The site on this target, a DUF1330 domain-containing protein from Microbulbifer, poses a problem of mixed chemistry. It is a mostly helical surface where leucine, isoleucine, phenylalanine and methionine lie among lysines and acidic residues. A binder has to cover the nonpolar parts without leaving the neighboring charges short of water or a polar partner.

Target sequence: MIYLFMHAEVEDFNRWQEILTDFKPILNQMGATKTSIYQEIGSPNNITVIHEFPSKEKAEAFVNSSELHKARKKAGVIGAPRVWFTEKL

Starting binder, a nanobody: EVQLVESGGGLVQPGGSLRLSCTTSTSLSRFSLMGWYRQAPGKQRELVASILDPDITFYADSMKGRFTISRDNARNTVFLEMNNLTTEDTAVYYCNAYKSISGTRELNYWGQGTQVTVSS

Here is the predicted structure of the unmutated complex.
């Protein structure tokens, strides 16, 4: 199981969340098996997301997809998010 | 009550093309994600293509390059152009309209389906 971490600042949390939840069927089709969202205490527009994927190949395809890049722009993600791949120990 | 009506299915030979239409009884702006799914006999329903807005589309891998999803908001219609069809594309094709309202609530409407049969 590969855990894909993303951290970003967003223009508006509610708009970002709406776009993410509307994107959920596409996300599931791309192979994500679970998504967890964390909002920074005291900084509600600083968001960390964890997506679980069955393989690094699927996680990389998702990260590099044009669909995700367009969705981030529509969702108001500020700048380039920090993205990294992990394994659970 | 929201109604989705599919049309354009039928019998086609391998290598042929079809255009499916899905007309909604309300404005497409009520929904964020429109999509086409299909179900072959004995199989699970699977996503074919989705459109979040005119610029954000997604296709299942086996449909990339062969199928095109689009929407016409003025006519409340979503289209699926299907090219280079094979017998493996034989299925009932369903239109879906989706909107997440909250983490536990959603609008999720399905059409009745249109049969696509690819046979020589």
């Amino acid at each position: 199981m590969i855990y894909l971490f993303m951290h970003a600042e967003v223009e508006d949390f509610n708009r970002w969340q709406e776009i993410l939840t509307d994107f959920k069927p596409i996300l599931n089709q791309m192979g994500a098996t679970k998504t967890s969202i964390y909002q920074e205490i005291g900084s509600p527009n600083n968001i960390t997301v964890i997506h679980e994927f069955p393989s690094k190949e699927k996680a990389e395809a998702f990260v590099n997809s044009s669909e995700l890049h367009k969705a981030r722009k529509k969702a108001g993600v500020i700048g380039a998010p920090r993205v990294w791949f992990t394994e659970k120990l | 009550e929201v109604q989705l009506v599919e049309s354009g299915g039928g019998l086609v030979q391998p290598g042929g093309s079809l255009r499916l239409s899905c007309t909604t009884s309300t404005s497409l702006s009520r929904f964020s994600l429109m999509g086409w799914y299909r179900q072959a006999p004995g199989k699970q329903r699977e996503l074919v293509a989705s459109i979040l807005d005119p610029d954000i589309t997604f296709y299942a891998d086996s449909m990339k390059g062969r199928f095109t999803i689009s929407r016409d908001n003025a006519r409340n219609t979503v289209f699926l152009e299907m090219n280079n069809l094979t017998t493996e594309d034989t299925a009932v094709y369903y239109c879906n309209a989706y909107k997440s309202i909250s983490g536990t609530r959603e609008l999720n409407y399905w059409g009745q389906g249109t049969q696509v049969t690819v046979s020589s």

All structures and binding effects described here are inferred by computation, and none has been observed in an experiment. Numbering runs sequentially along each chain and follows no antibody scheme. Every swap is made in the binder and judged against the parent sequence, meaning the best design up to that point.

The first variant is S32K+I56Y. In CDR1, S32 hydrogen bonds to and rests against the target's D22, while I56 in CDR2 packs against the target's K70 and K74. Adding this pair to the binder should make binding weaker. The variant has no reliable pose, so its contacts cannot be read. Both new side chains are larger and may crowd the interface, but neither can be blamed individually. The starting sequence remains the parent.

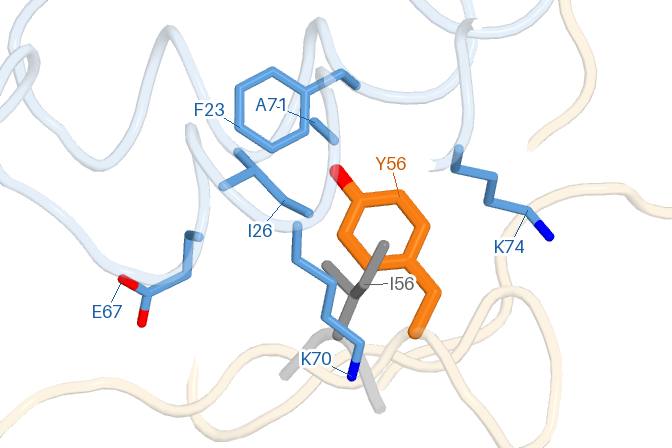
Close-up of I56Y with target F23, I26, E67, K70, A71 and K74, showing the old side chain in gray, the new one in orange and the target's residues in blue. These views use one predicted model apiece and draw its polar contacts as dashes; the description keeps to bonds found in a majority of the models.

D55E+F58H changes CDR2. D55 has no consistent contact with the target, whereas F58 lies across target I26, Q29, M30 and E67. There is reason to expect that these swaps make binding much stronger. H58 keeps the packing on I26, Q29 and M30 and hydrogen bonds to E67, while E55 only grazes K70. Binder S50 gains a hydrogen bond to target Q29, although binder K99 loses its salt bridge to D22 and S100 loses its contacts with T21 and D22. Histidine plausibly suits a nonpolar patch with an acidic edge, being both a flat ring and a hydrogen bond donor, but the two swaps are not tested separately. Both enter the parent sequence.

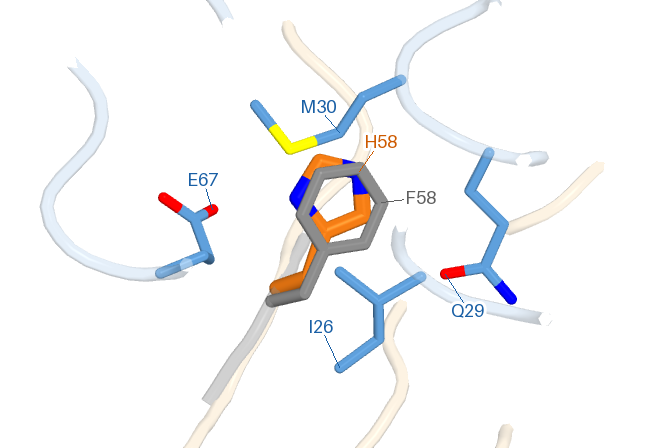
Close-up of F58H with target I26, Q29, M30 and E67.

L33A shortens a CDR1 leucine that sits against target P25 and I26. Against the target, this variant is predicted to perform far worse than the parent sequence. A33 merely brushes target D22, and the bond from binder S50 to target Q29 disappears. A methyl group probably cannot cover the nonpolar surface that leucine buries, so L33 stays.

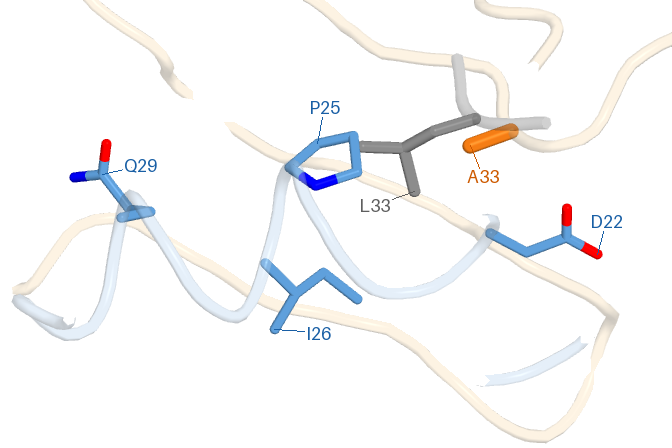
Close-up of L33A with target D22, P25, I26 and Q29.

L52H replaces a CDR2 leucine that now packs against target D22 and F23. Adding it to the binder should make binding much weaker. H52 still touches D22, and it packs against and hydrogen bonds to target K74, but it leaves F23. The new bond seems a poor trade for nonpolar contact with the phenylalanine ring, and L52 is retained.

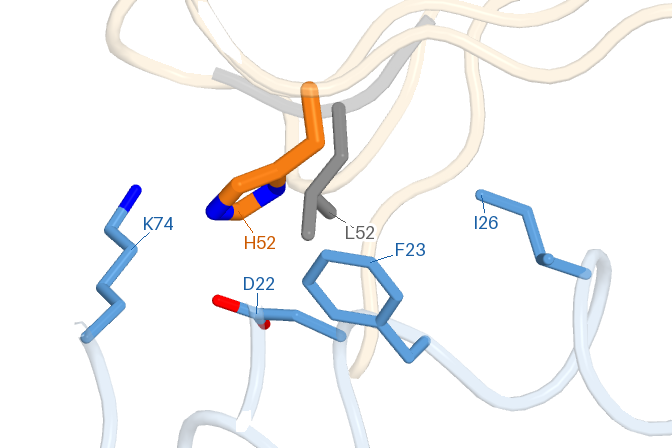
Close-up of L52H with target D22, F23, I26 and K74.

S32T+S50V alters two serines, with S32 hydrogen bonded to target D22 and S50, in CDR2, to target Q29. There is reason to expect that the pair makes binding weaker. T32 touches D22 without bonding to it, even though threonine has a hydroxyl, and V50 packs against target I26 in place of the bond to Q29. Either lost bond, or the added branching, could be responsible. Both serines stay.

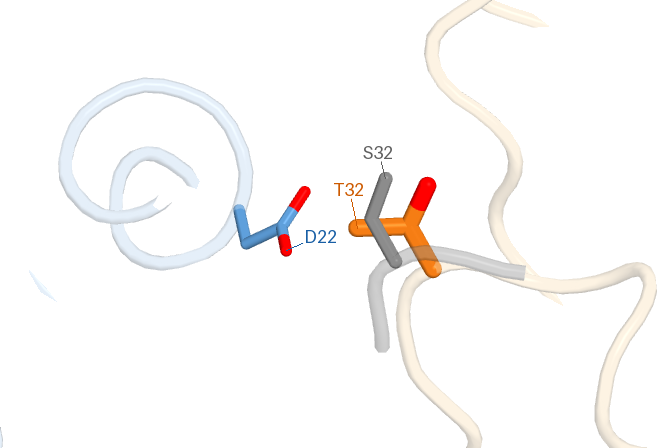
Close-up of S32T with target D22.

G103W puts a large side chain at a CDR3 position that has no lasting contact with the target. This variant is predicted to perform far better than the parent sequence. W103 spreads over target L20, T21, K24 and T35, with a backbone hydrogen bond to K24. Nearby, binder Y98 gains a hydrogen bond to the backbone of target T21 and packing on D22, and binder S100 returns to T21. The broad indole ring likely buries surface that glycine leaves open, including the hydrocarbon stem of the lysine, and may steady the loop. The parent sequence now carries D55E+F58H+G103W.

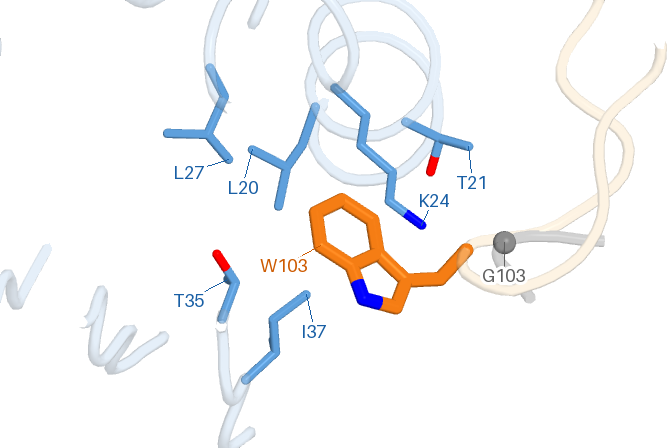
Close-up of G103W with target L20, T21, K24, L27, T35 and I37.

Y98F+W103E changes both of those CDR3 aromatics. Y98 bonds to the target's T21 backbone and packs on D22 and P25, while W103 covers target L20, T21, K24 and T35. Adding the pair should make binding weaker. F98 retains only P25, and E103 makes no stable contact, even with the oppositely charged K24. Binder K99 regains its salt bridge to target D22, but the binder loses the S32 bond to D22 and the packing of L52 on K74 and S100 on T21. Removing the indole is a plausible cause, though the swaps are confounded here. Neither is kept.

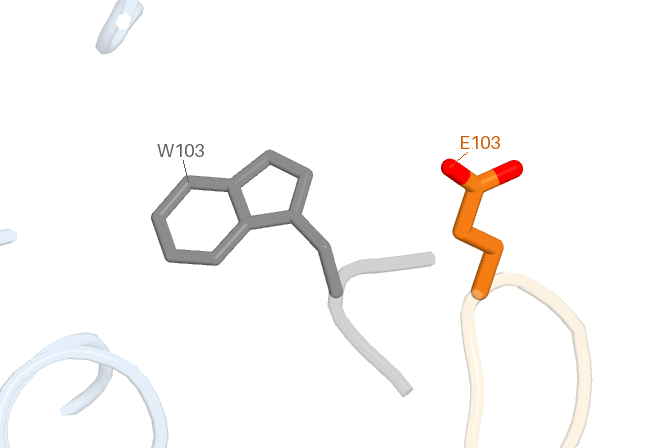
Close-up of W103E, with the parent binder superimposed on the variant's pose.

I56P replaces the CDR2 isoleucine, which in the current parent rests on target K70 and A71. There is reason to expect that it makes binding much weaker. P56 touches target F23, E67 and K70, and its neighbors rearrange. Binder D53 trades its salt bridge with target K74 for a backbone hydrogen bond, binder E55 trades a backbone hydrogen bond with K70 for packing and a salt bridge, and binder L52 loses K74. Proline restricts the backbone and may distort the loop in a way the new contacts cannot repay. I56 stays.

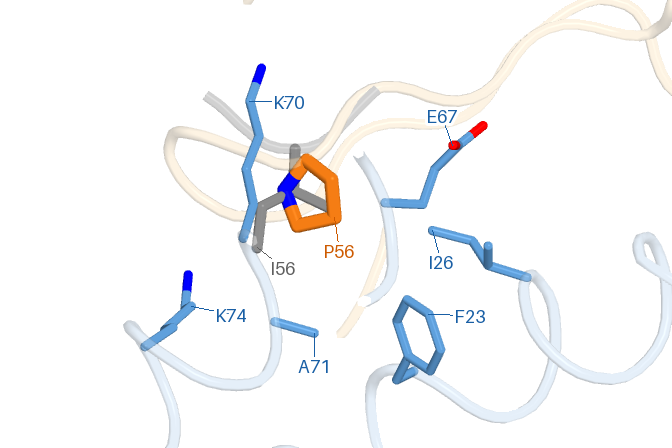
Close-up of I56P with target F23, I26, E67, K70, A71 and K74.

H58N+W103Q substitutes amides for two rings. H58 packs on target I26, Q29, M30 and E67 and bonds to E67, and W103 lies over the target patch from L20 to K24 and T35. This variant is predicted to perform far worse than the parent sequence. No trustworthy pose emerges. Amides can hydrogen bond but offer much less flat surface, which may matter at either position or both. The parent is unchanged.

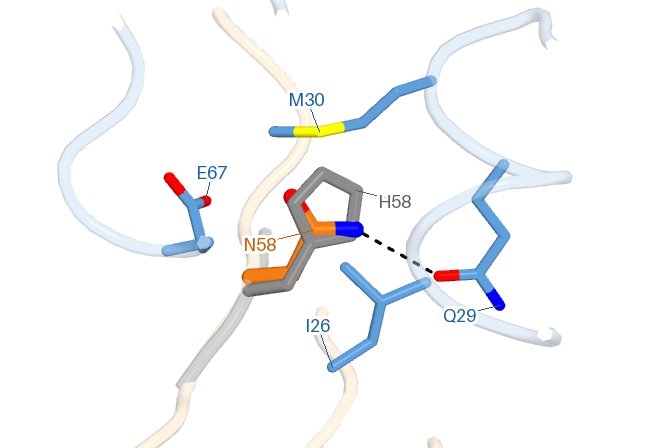
Close-up of H58N with target I26, Q29, M30 and E67.

L52D puts an acid in place of the leucine that now contacts target D22, F23 and K74. Adding it to the binder should make binding much weaker. D52 forms a salt bridge with K74, but the leucine's packing is gone and binder D53 loses its own bridge to that lysine. The charge pair has simply moved, and the new acid may also be repelled by target D22. As with histidine, a polar link to K74 apparently cannot replace contact with F23, so L52 stays.

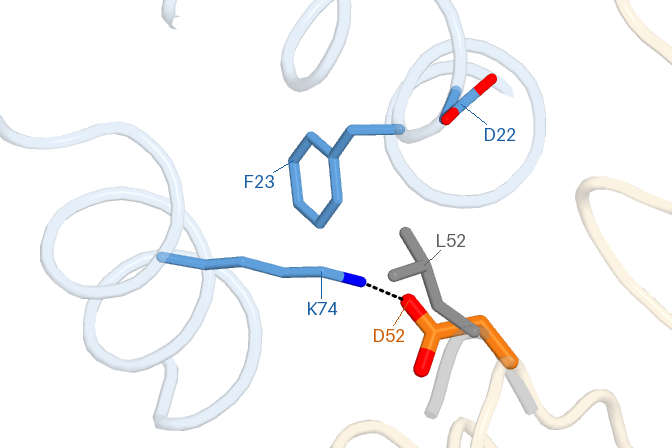
Close-up of L52D with target D22, F23 and K74.

S50T+I56V adds a methyl group at one CDR2 position and removes one at another. S50 by now only skims target I26, and I56 packs on target K70 and A71. There is reason to expect that the pair makes binding much weaker. T50 still only skims I26, while V56 keeps K70 but loses A71. Binder L52 also comes off target F23, and binder H58 loses its packing on E67. These small changes may shift the seating of the whole loop, though the share of each is unknown. Neither is kept.

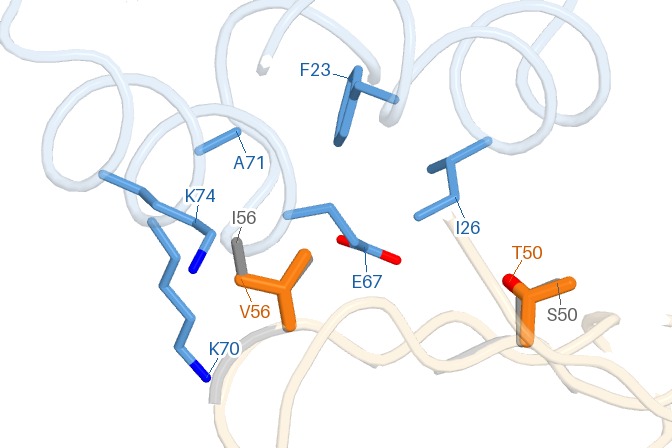
Close-up of S50T+I56V with target F23, I26, E67, K70, A71 and K74.

H58I changes only the histidine that packs on target I26, Q29, M30 and E67 and hydrogen bonds to E67. This variant is predicted to perform far worse than the parent sequence. I58 preserves the contacts with I26, Q29 and M30 but loses E67 entirely. This suggests that nonpolar packing alone is insufficient here, in keeping with the earlier gain when histidine replaced phenylalanine alongside D55E. H58 stays.

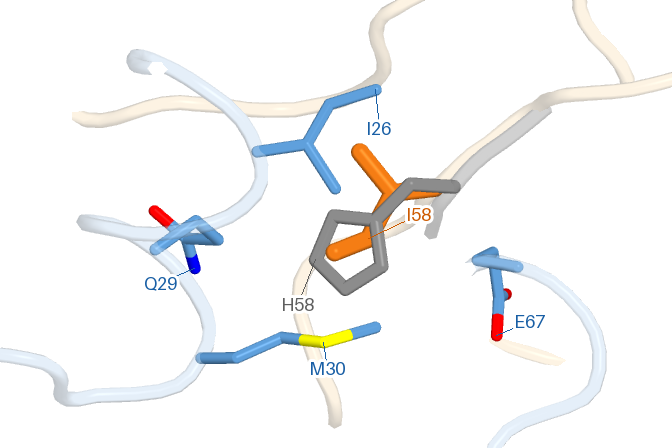
Close-up of H58I with target I26, Q29, M30 and E67.

T57Y+Y98F combines a swap at CDR2's T57, which scarcely reaches target E67, with removal of the hydroxyl from Y98, the residue bonded to the target's T21 backbone and packed on D22 and P25. Adding the pair should make binding about the same. Y57 lightly touches target E67 and K70, F98 keeps only P25, and binder I56 gains contact with target F23. The hydroxyl may be dispensable, or its loss may be offset in CDR2. The result makes W103E the likelier cause of the earlier Y98F+W103E setback. The parent stays as it is.

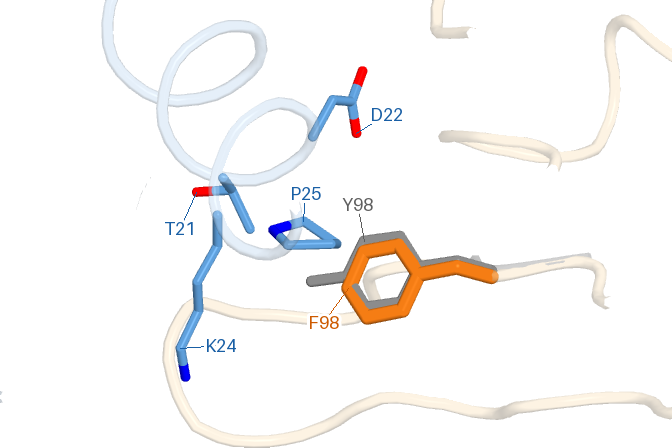
Close-up of Y98F with target T21, D22, K24 and P25.

S32I+S100D replaces serines in CDR1 and CDR3 that both hydrogen bond to target D22, with S32 also packing on D22 and S100 on T21. There is reason to expect that the pair makes binding much weaker. I32 has no persistent contact and D100 just grazes T21. Packing is also lost from binder L52, I56 and H58 to target K74, K70 and E67, respectively. The likely trouble is that D22 loses its hydroxyl partners and gains a like-charged neighbor, although the effects cannot be separated. Both serines stay.

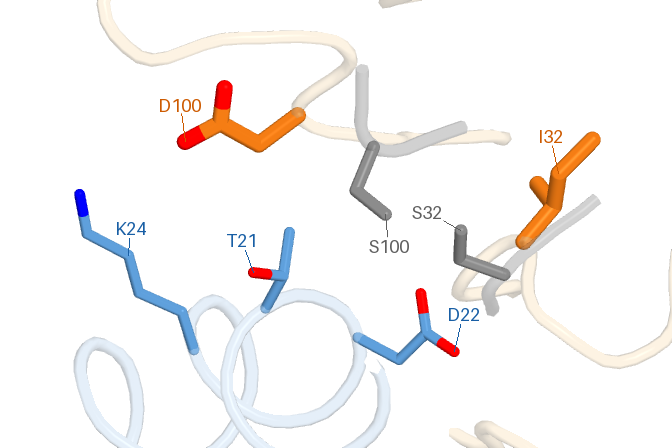
Close-up of S32I+S100D with target T21, D22 and K24.

H58E+S102D introduces acids at H58, which covers target I26, Q29 and M30 and bonds to E67, and at CDR3's S102, which has marginal contact with target T21. This variant is predicted to perform far worse than the parent sequence. Its pose is too uncertain to interpret. A glutamate facing target E67 would replace a hydrogen bond with repulsion, but D102 may contribute as well. Neither swap is carried forward.

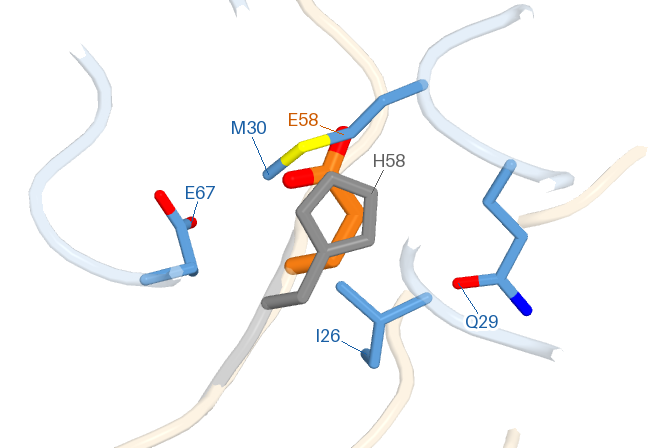
Close-up of H58E with target I26, Q29, M30 and E67.

S102T adds a methyl group to that same serine at the fringe of target T21. Adding it to the binder should make little or no difference to binding. T102 touches T21 just as lightly, so the extra carbon probably buries little. S102 is retained.

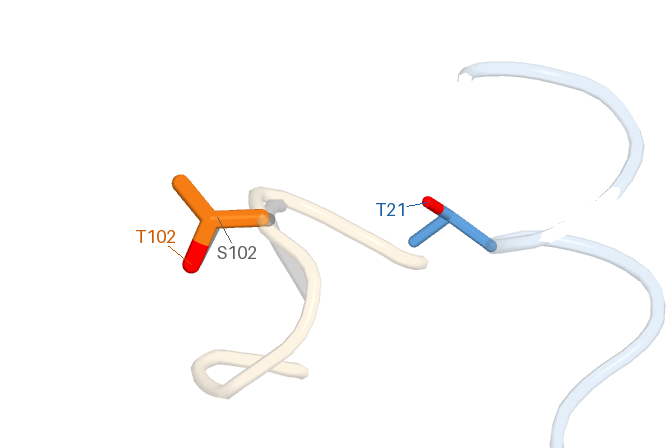
Close-up of S102T with target T21.

The best design overall is the starting nanobody with D55E+F58H+G103W. It is predicted to bind far better than the starting sequence, and its interface is modelled with confidence.

Final sequence: EVQLVESGGGLVQPGGSLRLSCTTSTSLSRFSLMGWYRQAPGKQRELVASILDPEITHYADSMKGRFTISRDNARNTVFLEMNNLTTEDTAVYYCNAYKSISWTRELNYWGQGTQVTVSS

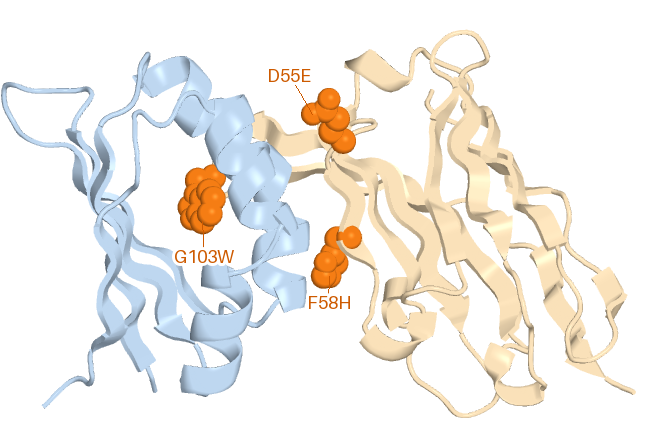
The whole final complex, with the target in pale blue, the binder in pale orange and the side chains that differ from the start as orange spheres.

For this target, the predictions favor nonpolar coverage with polar partners at its edges, and single swaps give the clearest support at binder positions 33, 52, 56, 58 and 103. They favor a large aromatic at 103, tryptophan here, over target L20, T21, K24 and T35. At 58 they favor histidine, which both covers target I26, Q29 and M30 and bonds to E67. Aliphatic side chains suit the rest, with leucine at 33 against target P25 and I26, leucine at 52 against F23, and isoleucine at 56 against K70 and A71.

With less certainty, since they change only in paired swaps, the predictions favor serines at binder positions 32 and 100 beside target D22, and serine at 50. Binder E55 is carried along without a test of its own, while 57, 102 and the hydroxyl of Y98 appear more tolerant. The predictions argue against shrinking binder L33, putting proline at 56, placing acids next to target D22 or E67, and giving up nonpolar packing for a hydrogen bond or salt bridge to target K74.